# Fitting a helical minibinder to a putative aldolase

How can a small helical protein hold on to a surface that mixes oily side chains, exposed backbone and charges of both signs? Covering nonpolar groups is usually favorable, but each polar group covered gives up water and needs something in return. That is the problem posed by this site on a putative 4-hydroxy-4-methyl-2-oxoglutarate aldolase from Microbacterium.

Target sequence, possibly one domain of the protein: MDRLGSPDAGISTVWPGARLVGTALTVLTAAGDNQIVHAALDVAKPGEIIVINGFGDRTRALIGDLIAERALSLGIAGFVIDGCVRDAEAIEEVGMPVFARGVTPAGPYKNGPGEIGGPVAIGGVAVTTGDVVIGDADGIAFIPRSRLEVVAALAERKLADEAAKRAQIRDGAR

Starting binder, 66 residues in three helices: SKLEYTRKLFKLLFILFGKAIKENPEIYKKQFERTAENLFKSLKDYYGVDSKKIKKIYKEVEKKFQ

Here is the predicted structure of the unmutated complex.
């Protein structure tokens, strides 16, 4: 069953094994432009995930390894980008969880404009600063605080059901 | 409440990472530890939750996912 608050399948991990849990700090860029991303890092708090509406631009990377490294040092829990990144192998070595539409070598424009903290849409999902963000190999979910109890309970039940099914497969249902 | 919020965040943390760490600790242990530390800092410094209560809730949730 599809979850409410999950963006379309076009946004996925930049490196295998990336997982994130945190709270959204929303960012709106001009397409292919990262001037506002640098400003967002100046105000981001530990545990925040930088959620960037880059309009799905595939022509220029909004972040690379240097921004990922700076973000890690600031305690930023990850990035979710409706747009592209570069330096995927170096980002993996840094260990910054990044979800994006793709990877491209081209660097960004740096002209602006942009906005921090306003509502954004990511893959057809409205996201507000302060929403809880979780992500794994299966995708991303944005959880408003008002839904957090319900969603946590559903996730807990799903995990228990999957464990029971795997135990049954291992123990005799081959 | 801030304590219920804390509990739910840690539940999501363990749901997301618990099995992954057991199966592939070299991939996930450092990632998990950093994520947990950042959530702790957020709860303490920006949501105003007492450190002892954060630690207590973390251990309560951790026990459920053993």
């Amino acid at each position: 069953m599809d979850r409410l608050g999950s963006p379309d399948a076009g946004i996925s991990t930049v490196w295998p094994g990336a997982r994130l849990v945190g709270t959204a700090l929303t960012v709106l860029t001009a397409a292919g432009d990262n001037q506002i991303v640098h400003a967002a890092l100046d105000v981001a708090k530990p545990g925040e995930i930088i959620v960037i509406n880059g309009f799905g631009d595939r022509t220029r990377a909004l972040i690379g390894d240097l921004i990922a490294e700076r973000a890690l040092s600031l305690g930023i829990a990850g990035f979710v980008i409706d747009g592209c990144v570069r330096d995927a192998e170096a980002i993996e070595e840094v260990g910054m969880p990044v979800f994006a539409r793709g990877v491209t070598p081209a660097g960004p424009y740096k002209n602006g404009p942009g906005e921090i903290g306003g509502p954004v849409a990511i893959g057809g999902v409205a996201v507000t600063t302060g929403d809880v963000v979780i992500g794994d190999a299966d995708g991303i979910a944005f959880i408003p605080r008002s839904r957090l109890e319900v969603v946590a309970a559903l996730a807990e039940r799903k995990l228990a059901d999957e464990a029971a099914k795997r135990a049954q497969i291992r123990d005799g249902a081959r | 409440s801030k304590l219920e919020y804390t509990r739910k965040l840690f539940k999501l943390l363990f749901i997301l990472f618990g099995k992954a760490i057991k199966e592939n600790p070299e991939i996930y242990k450092k990632q998990f530890e950093r994520t947990a530390e950042n959530l702790f800092k957020s709860l303490k410094d920006y949501y105003g939750v007492d450190s002892k209560k954060i630690k207590k809730i973390y251990k309560e949730v951790e026990k459920k996912f053993q």

All structures and outcomes here come from computer modelling, with no laboratory measurement behind them. Each step makes one or more replacements in the parent, the best binder so far, and is judged against it.

## 1. K8D

What happens when a lysine in the binder's first helix becomes aspartate?

Prediction: The replacement is expected to enhance affinity, and K8D is carried forward. Lys8 lies against target Leu148 and Glu149, forming a salt bridge with the latter. Asp8 gives up the bridge, keeps both neighbors and adds target Ala152. A shorter side chain may fit this helical face better, enough to offset the acidic surroundings, which now include binder Glu4 near target Glu149.

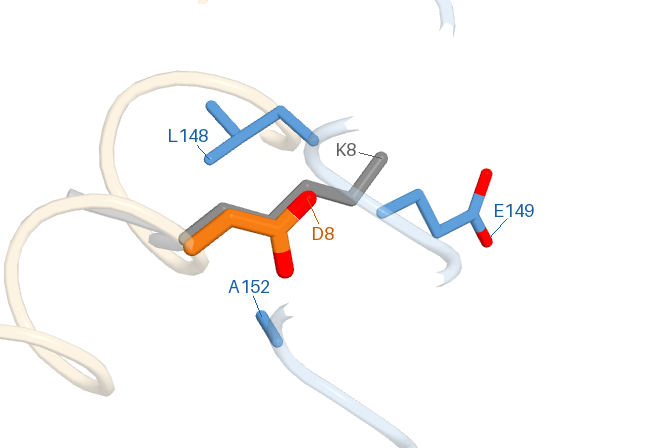
K8D beside target Leu148, Glu149 and Ala152, with the old side chain gray, the new one orange and target residues blue. Throughout, dashed lines are the polar contacts of just the one model drawn; a bond that most other predictions lack is treated as absent in the text.

## 2. Q31E + N38D

Can two amides on helix 2 become acids?

Prediction: Affinity is expected to fall sharply, and the model cannot place the binder reliably. In the parent, Gln31 hydrogen-bonds to the backbone of target Gly17 and Arg19, and Asn38 to that of target Gly75. Amides can donate hydrogen bonds to carbonyls, whereas carboxylates cannot. That could explain the loss, though either replacement might be responsible.

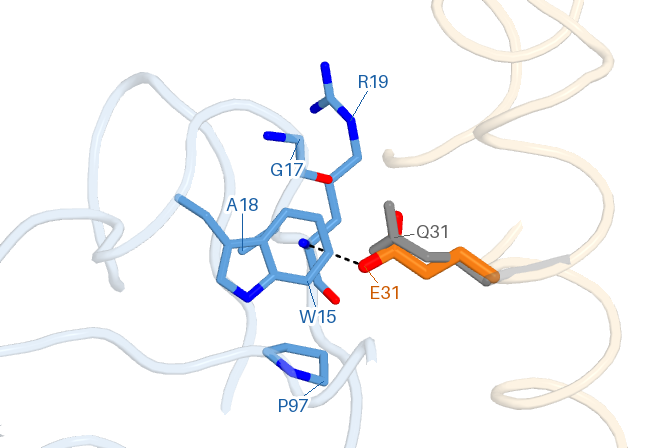
Q31E with target Trp15, Gly17, Ala18, Arg19 and Pro97.

## 3. I15V + L16A

What if two neighboring hydrophobic residues on helix 1 shrink?

Prediction: Expected affinity stays about the same. Val15 keeps target Ala155 but loses Glu156. Ala16 trades leucine's packing on target Arg19, Leu20, Val21, Gly135 and Asp136 for a contact with Ile134. Its backbone hydrogen bond to target Arg19 survives, which may help explain the tolerance.

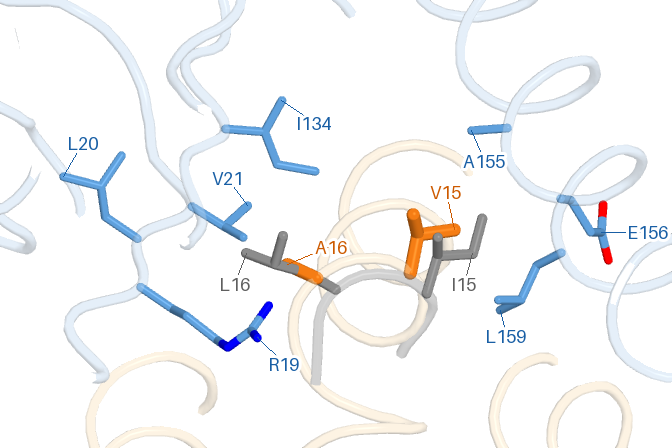
L16A and I15V amid target Arg19, Val21, Ile134, Ala155 and Glu156.

## 4. L9A + F17T

And if two other hydrophobic residues on that helix get smaller?

Prediction: A large reduction in affinity is expected, with no dependable pose. In the parent, Leu9 rests on target Val132 and Phe17 on target Arg19. Alanine and threonine offer much less nonpolar surface, which may undermine the interface or the binder's own fold. The two effects cannot be separated.

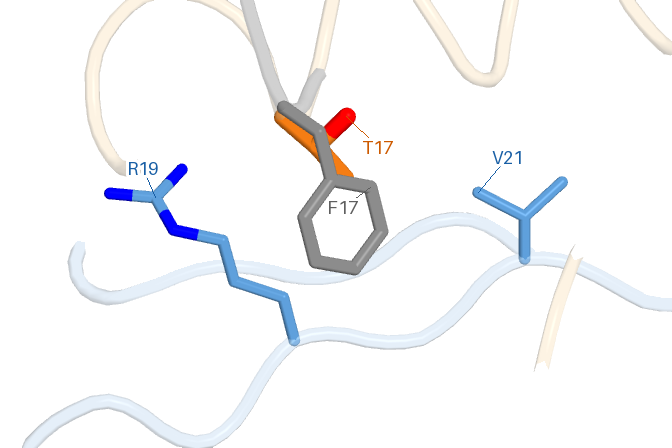
F17T, with the variant overlaid on the parent's pose, near target Arg19 and Val21.

## 5. I15V

What does this valine do alone?

Prediction: Little change in affinity is expected. Val15 again holds target Ala155 and releases Glu156. Binder Lys11 picks up target Ala152, while binder Ala20 leaves target Arg19. Isoleucine's extra carbon appears to add little.

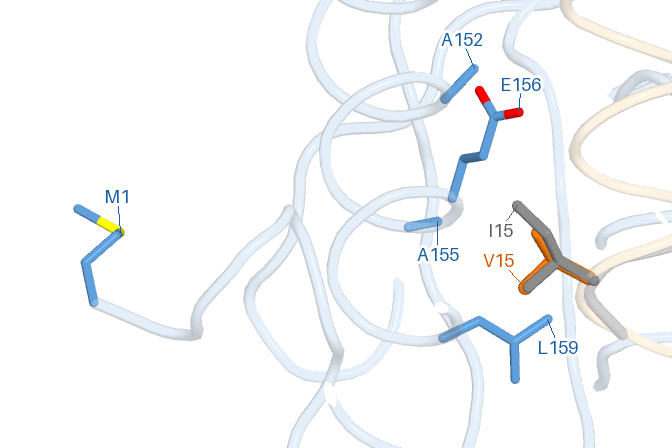
I15V near target Ala152, Ala155, Glu156 and Leu159.

## 6. D8N

How does a neutral amide compare with the acid at position 8?

Prediction: The two are expected to bind about equally well, so Asp8 stays. Asn8 touches the same target residues, Leu148, Glu149 and Ala152. This suggests that the gain in step 1 comes from compact shape or the removal of lysine, and does not require a negative charge.

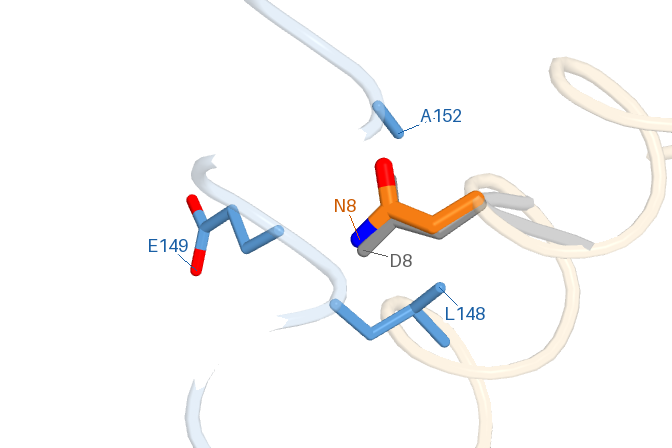
D8N beside target Leu148, Glu149 and Ala152.

## 7. Y5L

What follows when leucine replaces a ring near the start of helix 1?

Prediction: Affinity is expected to hold roughly steady. Tyr5 covers target Arg145 and Leu148, while Leu5 reaches only Arg145. Elsewhere, binder Leu13 gains target Val21 as a few other contacts fade. An aromatic ring seems optional here.

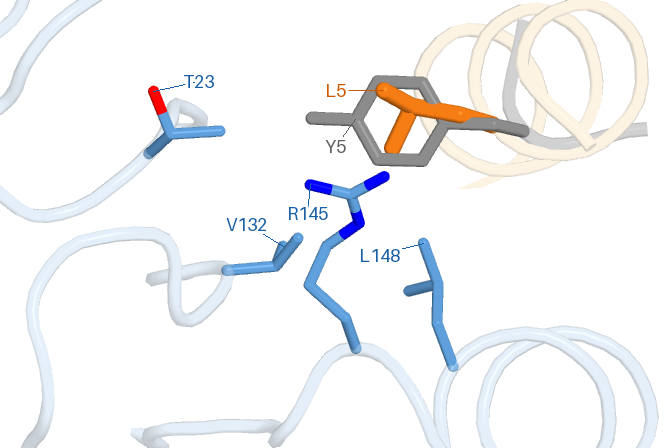
Y5L with target Thr23, Val132, Arg145 and Leu148.

## 8. L9S + N38Q

What comes of a serine on helix 1 and a longer amide on helix 2?

Prediction: This pair is expected to reduce affinity greatly. The binder shifts, and neither new residue keeps a stable contact, so the packing on target Val132 and the hydrogen bond to target Gly75 both vanish. Serine may be too small and polar, or glutamine too long. Both positions have now changed in two damaging pairs, but neither has changed alone.

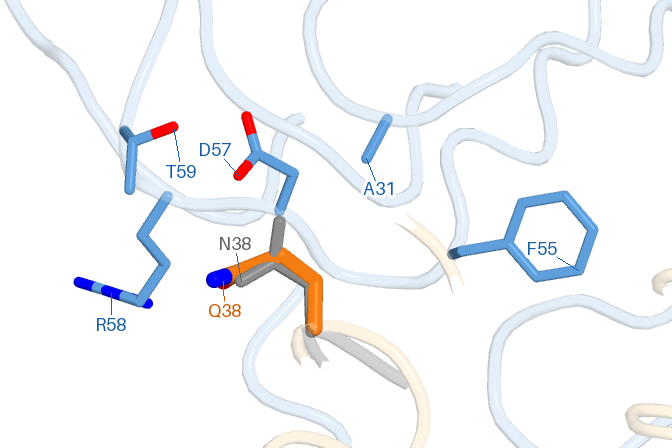
N38Q, with the parent overlaid on the new pose, near target Ala31, Phe55, Asp57, Arg58 and Thr59.

## 9. Y5R + Y46H

Can tyrosines on helices 1 and 2 give way to arginine and histidine?

Prediction: No appreciable change in affinity is expected. Arg5 still packs on target Leu148 but brings its positive charge near Arg145. His46 loses target Pro46, stays against Lys45 and forms a hydrogen bond to it. The effects may cancel, or both positions may simply be permissive.

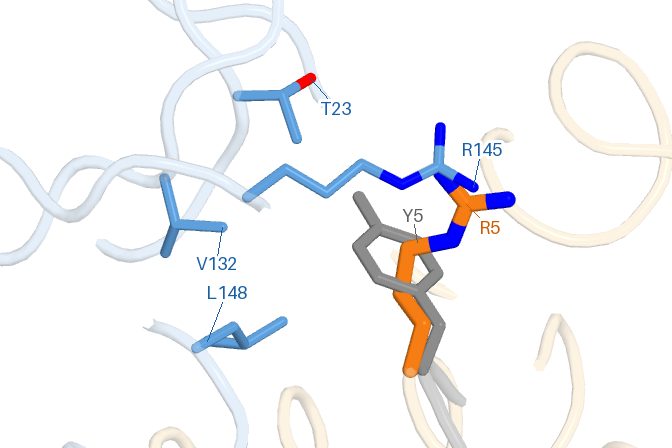
Y5R with target Thr23, Val132, Arg145 and Leu148.

## 10. Y46K

What about lysine at position 46 of helix 2?

Prediction: Expected affinity is essentially unchanged. Lys46 exchanges tyrosine's packing on target Lys45 and Pro46 for a salt bridge with Glu48. Water competes for charged groups, so the new bridge may only repay the lost packing.

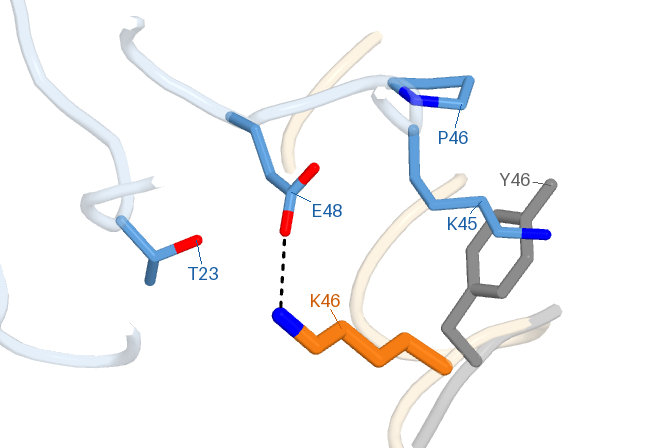
Y46K with target Thr23, Lys45, Pro46 and Glu48.

## 11. S42P

How does helix 2 respond to a proline?

Prediction: A steep drop in affinity is expected. Ser42 only grazes target Pro46, yet replacing it moves the whole binder. Pro42 ends up brushing target Arg145, and binder Tyr5 leaves target Arg145 and Leu148 for Glu149. Proline lacks the backbone NH that a helix uses for hydrogen bonding, so distortion is a likely cause.

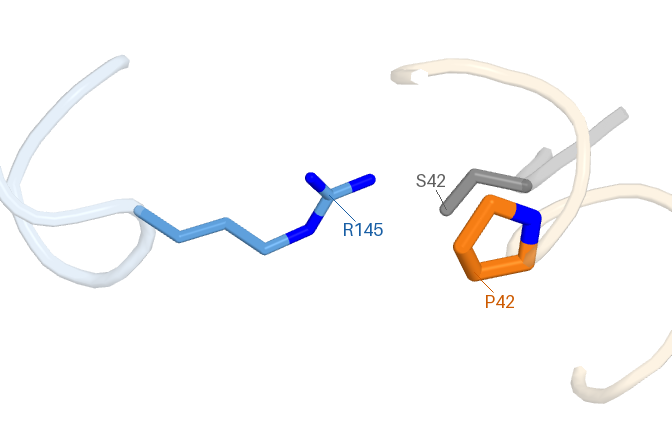
S42P, with the parent overlaid on the new pose, near target Arg145.

## 12. L16K

What if position 16 on helix 1 takes a positive charge?

Prediction: The variant is expected to bind about as well as the parent. Lys16 retains the backbone hydrogen bond to target Arg19, lays its chain along Val21 and Ile134, and forms a salt bridge with Asp136. It loses leucine's packing on target Arg19, Leu20 and Gly135, apparently an even trade.

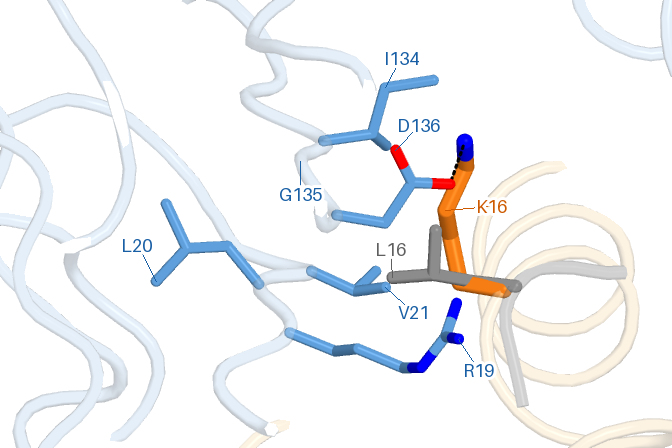
L16K among target Arg19, Leu20, Val21, Ile134, Gly135 and Asp136.

## 13. K11P + L39A

What is the effect of proline in helix 1 together with alanine in helix 2?

Prediction: Much weaker binding is expected, and no trustworthy pose emerges. Proline removes the salt bridge from Lys11 to target Glu156 and may bend the helix. Leu39 only skims target Val21 and Gly22, but could support the binder's core. Either replacement could account for the result.

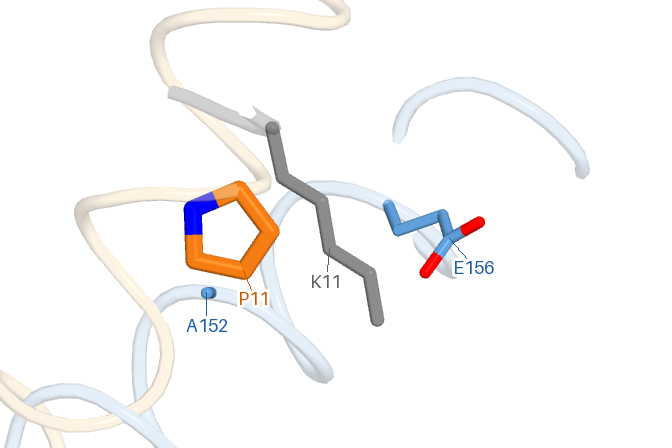
K11P, with the variant overlaid on the parent's pose, near target Ala152 and Glu156.

## 14. L16Y + Y46D

How does the binder fare with a ring at position 16 and an acid at 46?

Prediction: Affinity is expected to remain near the parent's. Tyr16 packs on target Ile134, Gly135 and Asp136 and, like every residue tried here, keeps the backbone bond to Arg19. Asp46 swaps tyrosine's packing for a salt bridge with target Lys45. Position 46 thus accepts either charge, perhaps because each finds a partner.

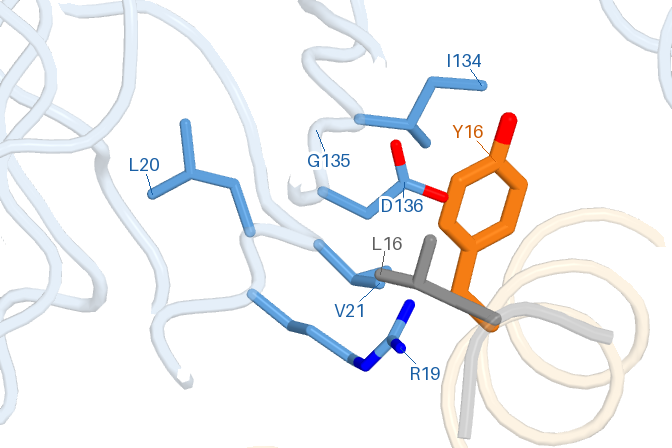
L16Y among target Arg19, Leu20, Val21, Ile134, Gly135 and Asp136.

## 15. Y5F + K11R

What do two conservative replacements on helix 1 do?

Prediction: Together they are expected to enhance affinity, and both enter the parent. Phe5 covers target Arg145 and Leu148 just as tyrosine does, without the hydroxyl. Arg11 preserves the salt bridge to target Glu156 and adds packing on Ala152 and Ala153. Arginine's broad end may cover these small residues better, but neither replacement is tested alone, so the credit belongs to the pair.

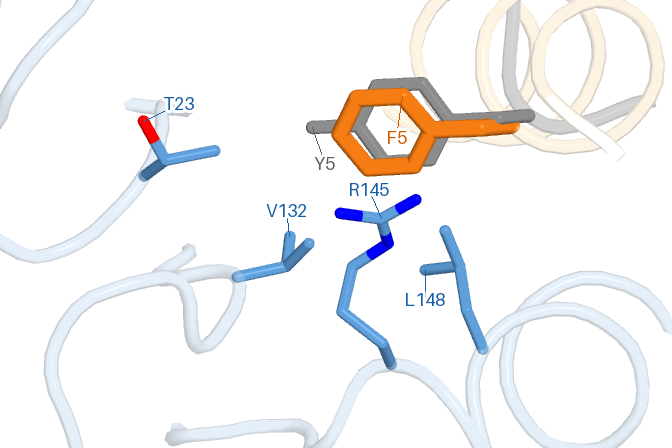
Y5F with target Thr23, Val132, Arg145 and Leu148.

## 16. D8M + Y28K

What happens with methionine on helix 1 and lysine on helix 2?

Prediction: The pair is expected to reduce affinity. Met8 still touches target Leu148 and Glu149, but binder Arg7 loses its salt bridge to that glutamate. Lys28 makes no lasting contact, whereas Tyr28 lies against target Gly17 and Arg19. Losing the ring, lengthening position 8, or both may outweigh the relief of charge repulsion at target Glu149.

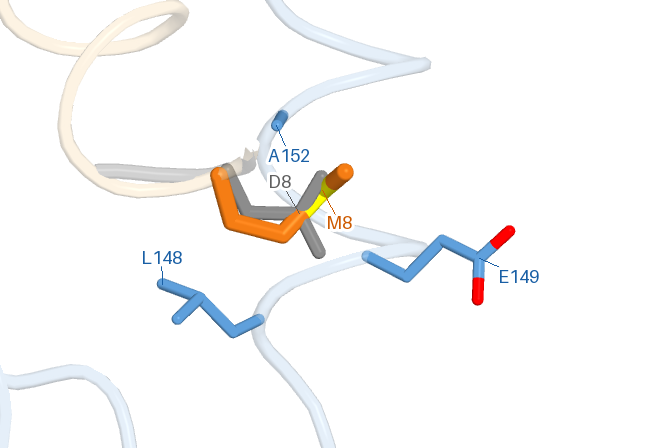
D8M beside target Leu148, Glu149 and Ala152.

## 17. S42G + Y58F

What if helix 2 gains a glycine and helix 3 loses a hydroxyl?

Prediction: Expected affinity hardly moves. Gly42 still brushes target Pro46, position 58 has no persistent target contact with either ring, and binder Asn38 gains a backbone hydrogen bond with target Gly47. Serine's side chain seems dispensable, which supports a backbone explanation for step 11.

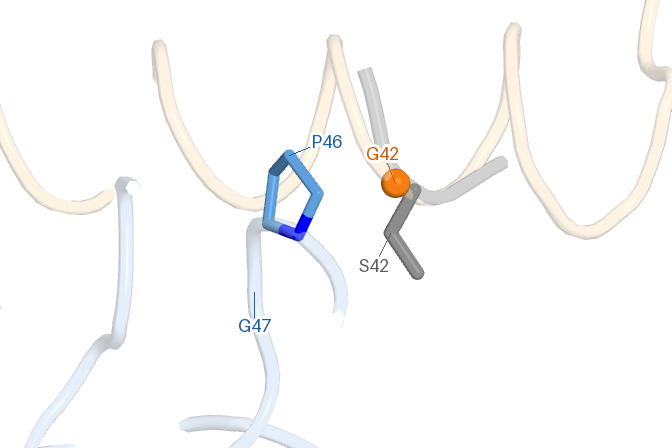
S42G near target Pro46 and Gly47.

## 18. I27K

Does lysine in place of an isoleucine on helix 2 make a difference?

Prediction: It is expected to leave affinity much as it is, and the parent stands. Ile27 has no regular contact with the target, and Lys27 just reaches target Pro16 and Gly17. So light a touch probably contributes little.

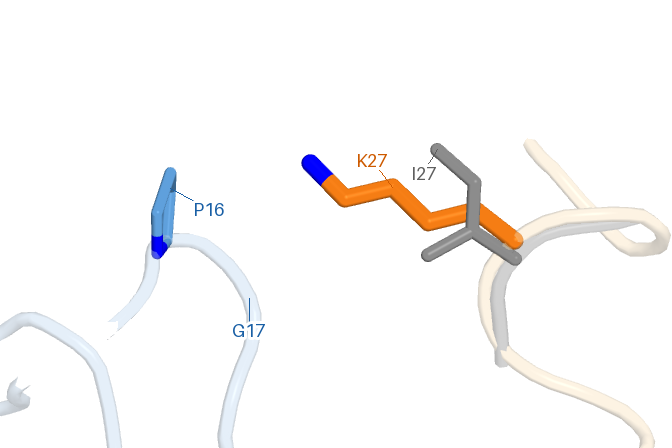
I27K near target Pro16 and Gly17.

## What the target asks of a binder

The best design comes from step 15 and carries Y5F + K8D + K11R. Its interface is modelled with confidence, and its expected affinity is far higher than that of the starting binder.

Final sequence: SKLEFTRDLFRLLFILFGKAIKENPEIYKKQFERTAENLFKSLKDYYGVDSKKIKKIYKEVEKKFQ

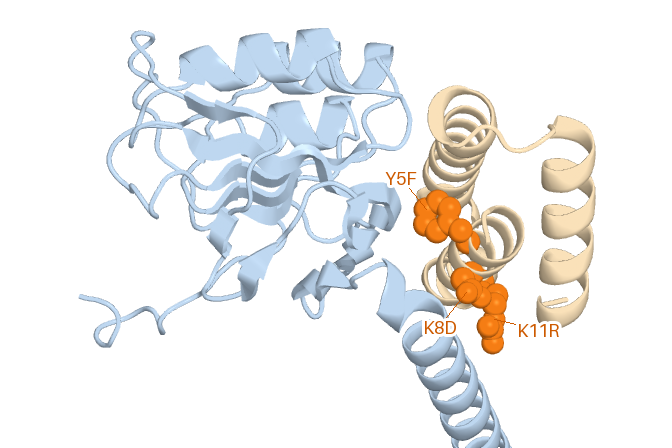
The final complex, with the target pale blue, the binder pale orange and side chains that differ from the start as orange spheres.

Along binder helix 1, the predictions favor a compact polar residue at position 8, aspartate or asparagine, against target Leu148 and Glu149. They also favor Phe5 over target Arg145 and Leu148, together with Arg11 reaching target Glu156. Nonpolar contact runs through binder Leu9 on target Val132, Leu12 on target Ile134 and Ala152, and Phe17 on target Arg19. Leu12 is untested, and the other two change only in pairs.

On binder helix 2, they favor keeping the ring of Tyr28 against target Gly17 and Arg19, and the amides of Gln31 and Asn38 against exposed target backbone. This evidence also comes from paired replacements.

Binder positions 15, 16, 27 and 46 tolerate the alternatives tried, and new salt bridges at 16 and 46 bring no predicted gain in affinity. The predictions argue against proline within the contacting helices, against turning both amides into acids, and against shrinking Leu9 and Phe17 together.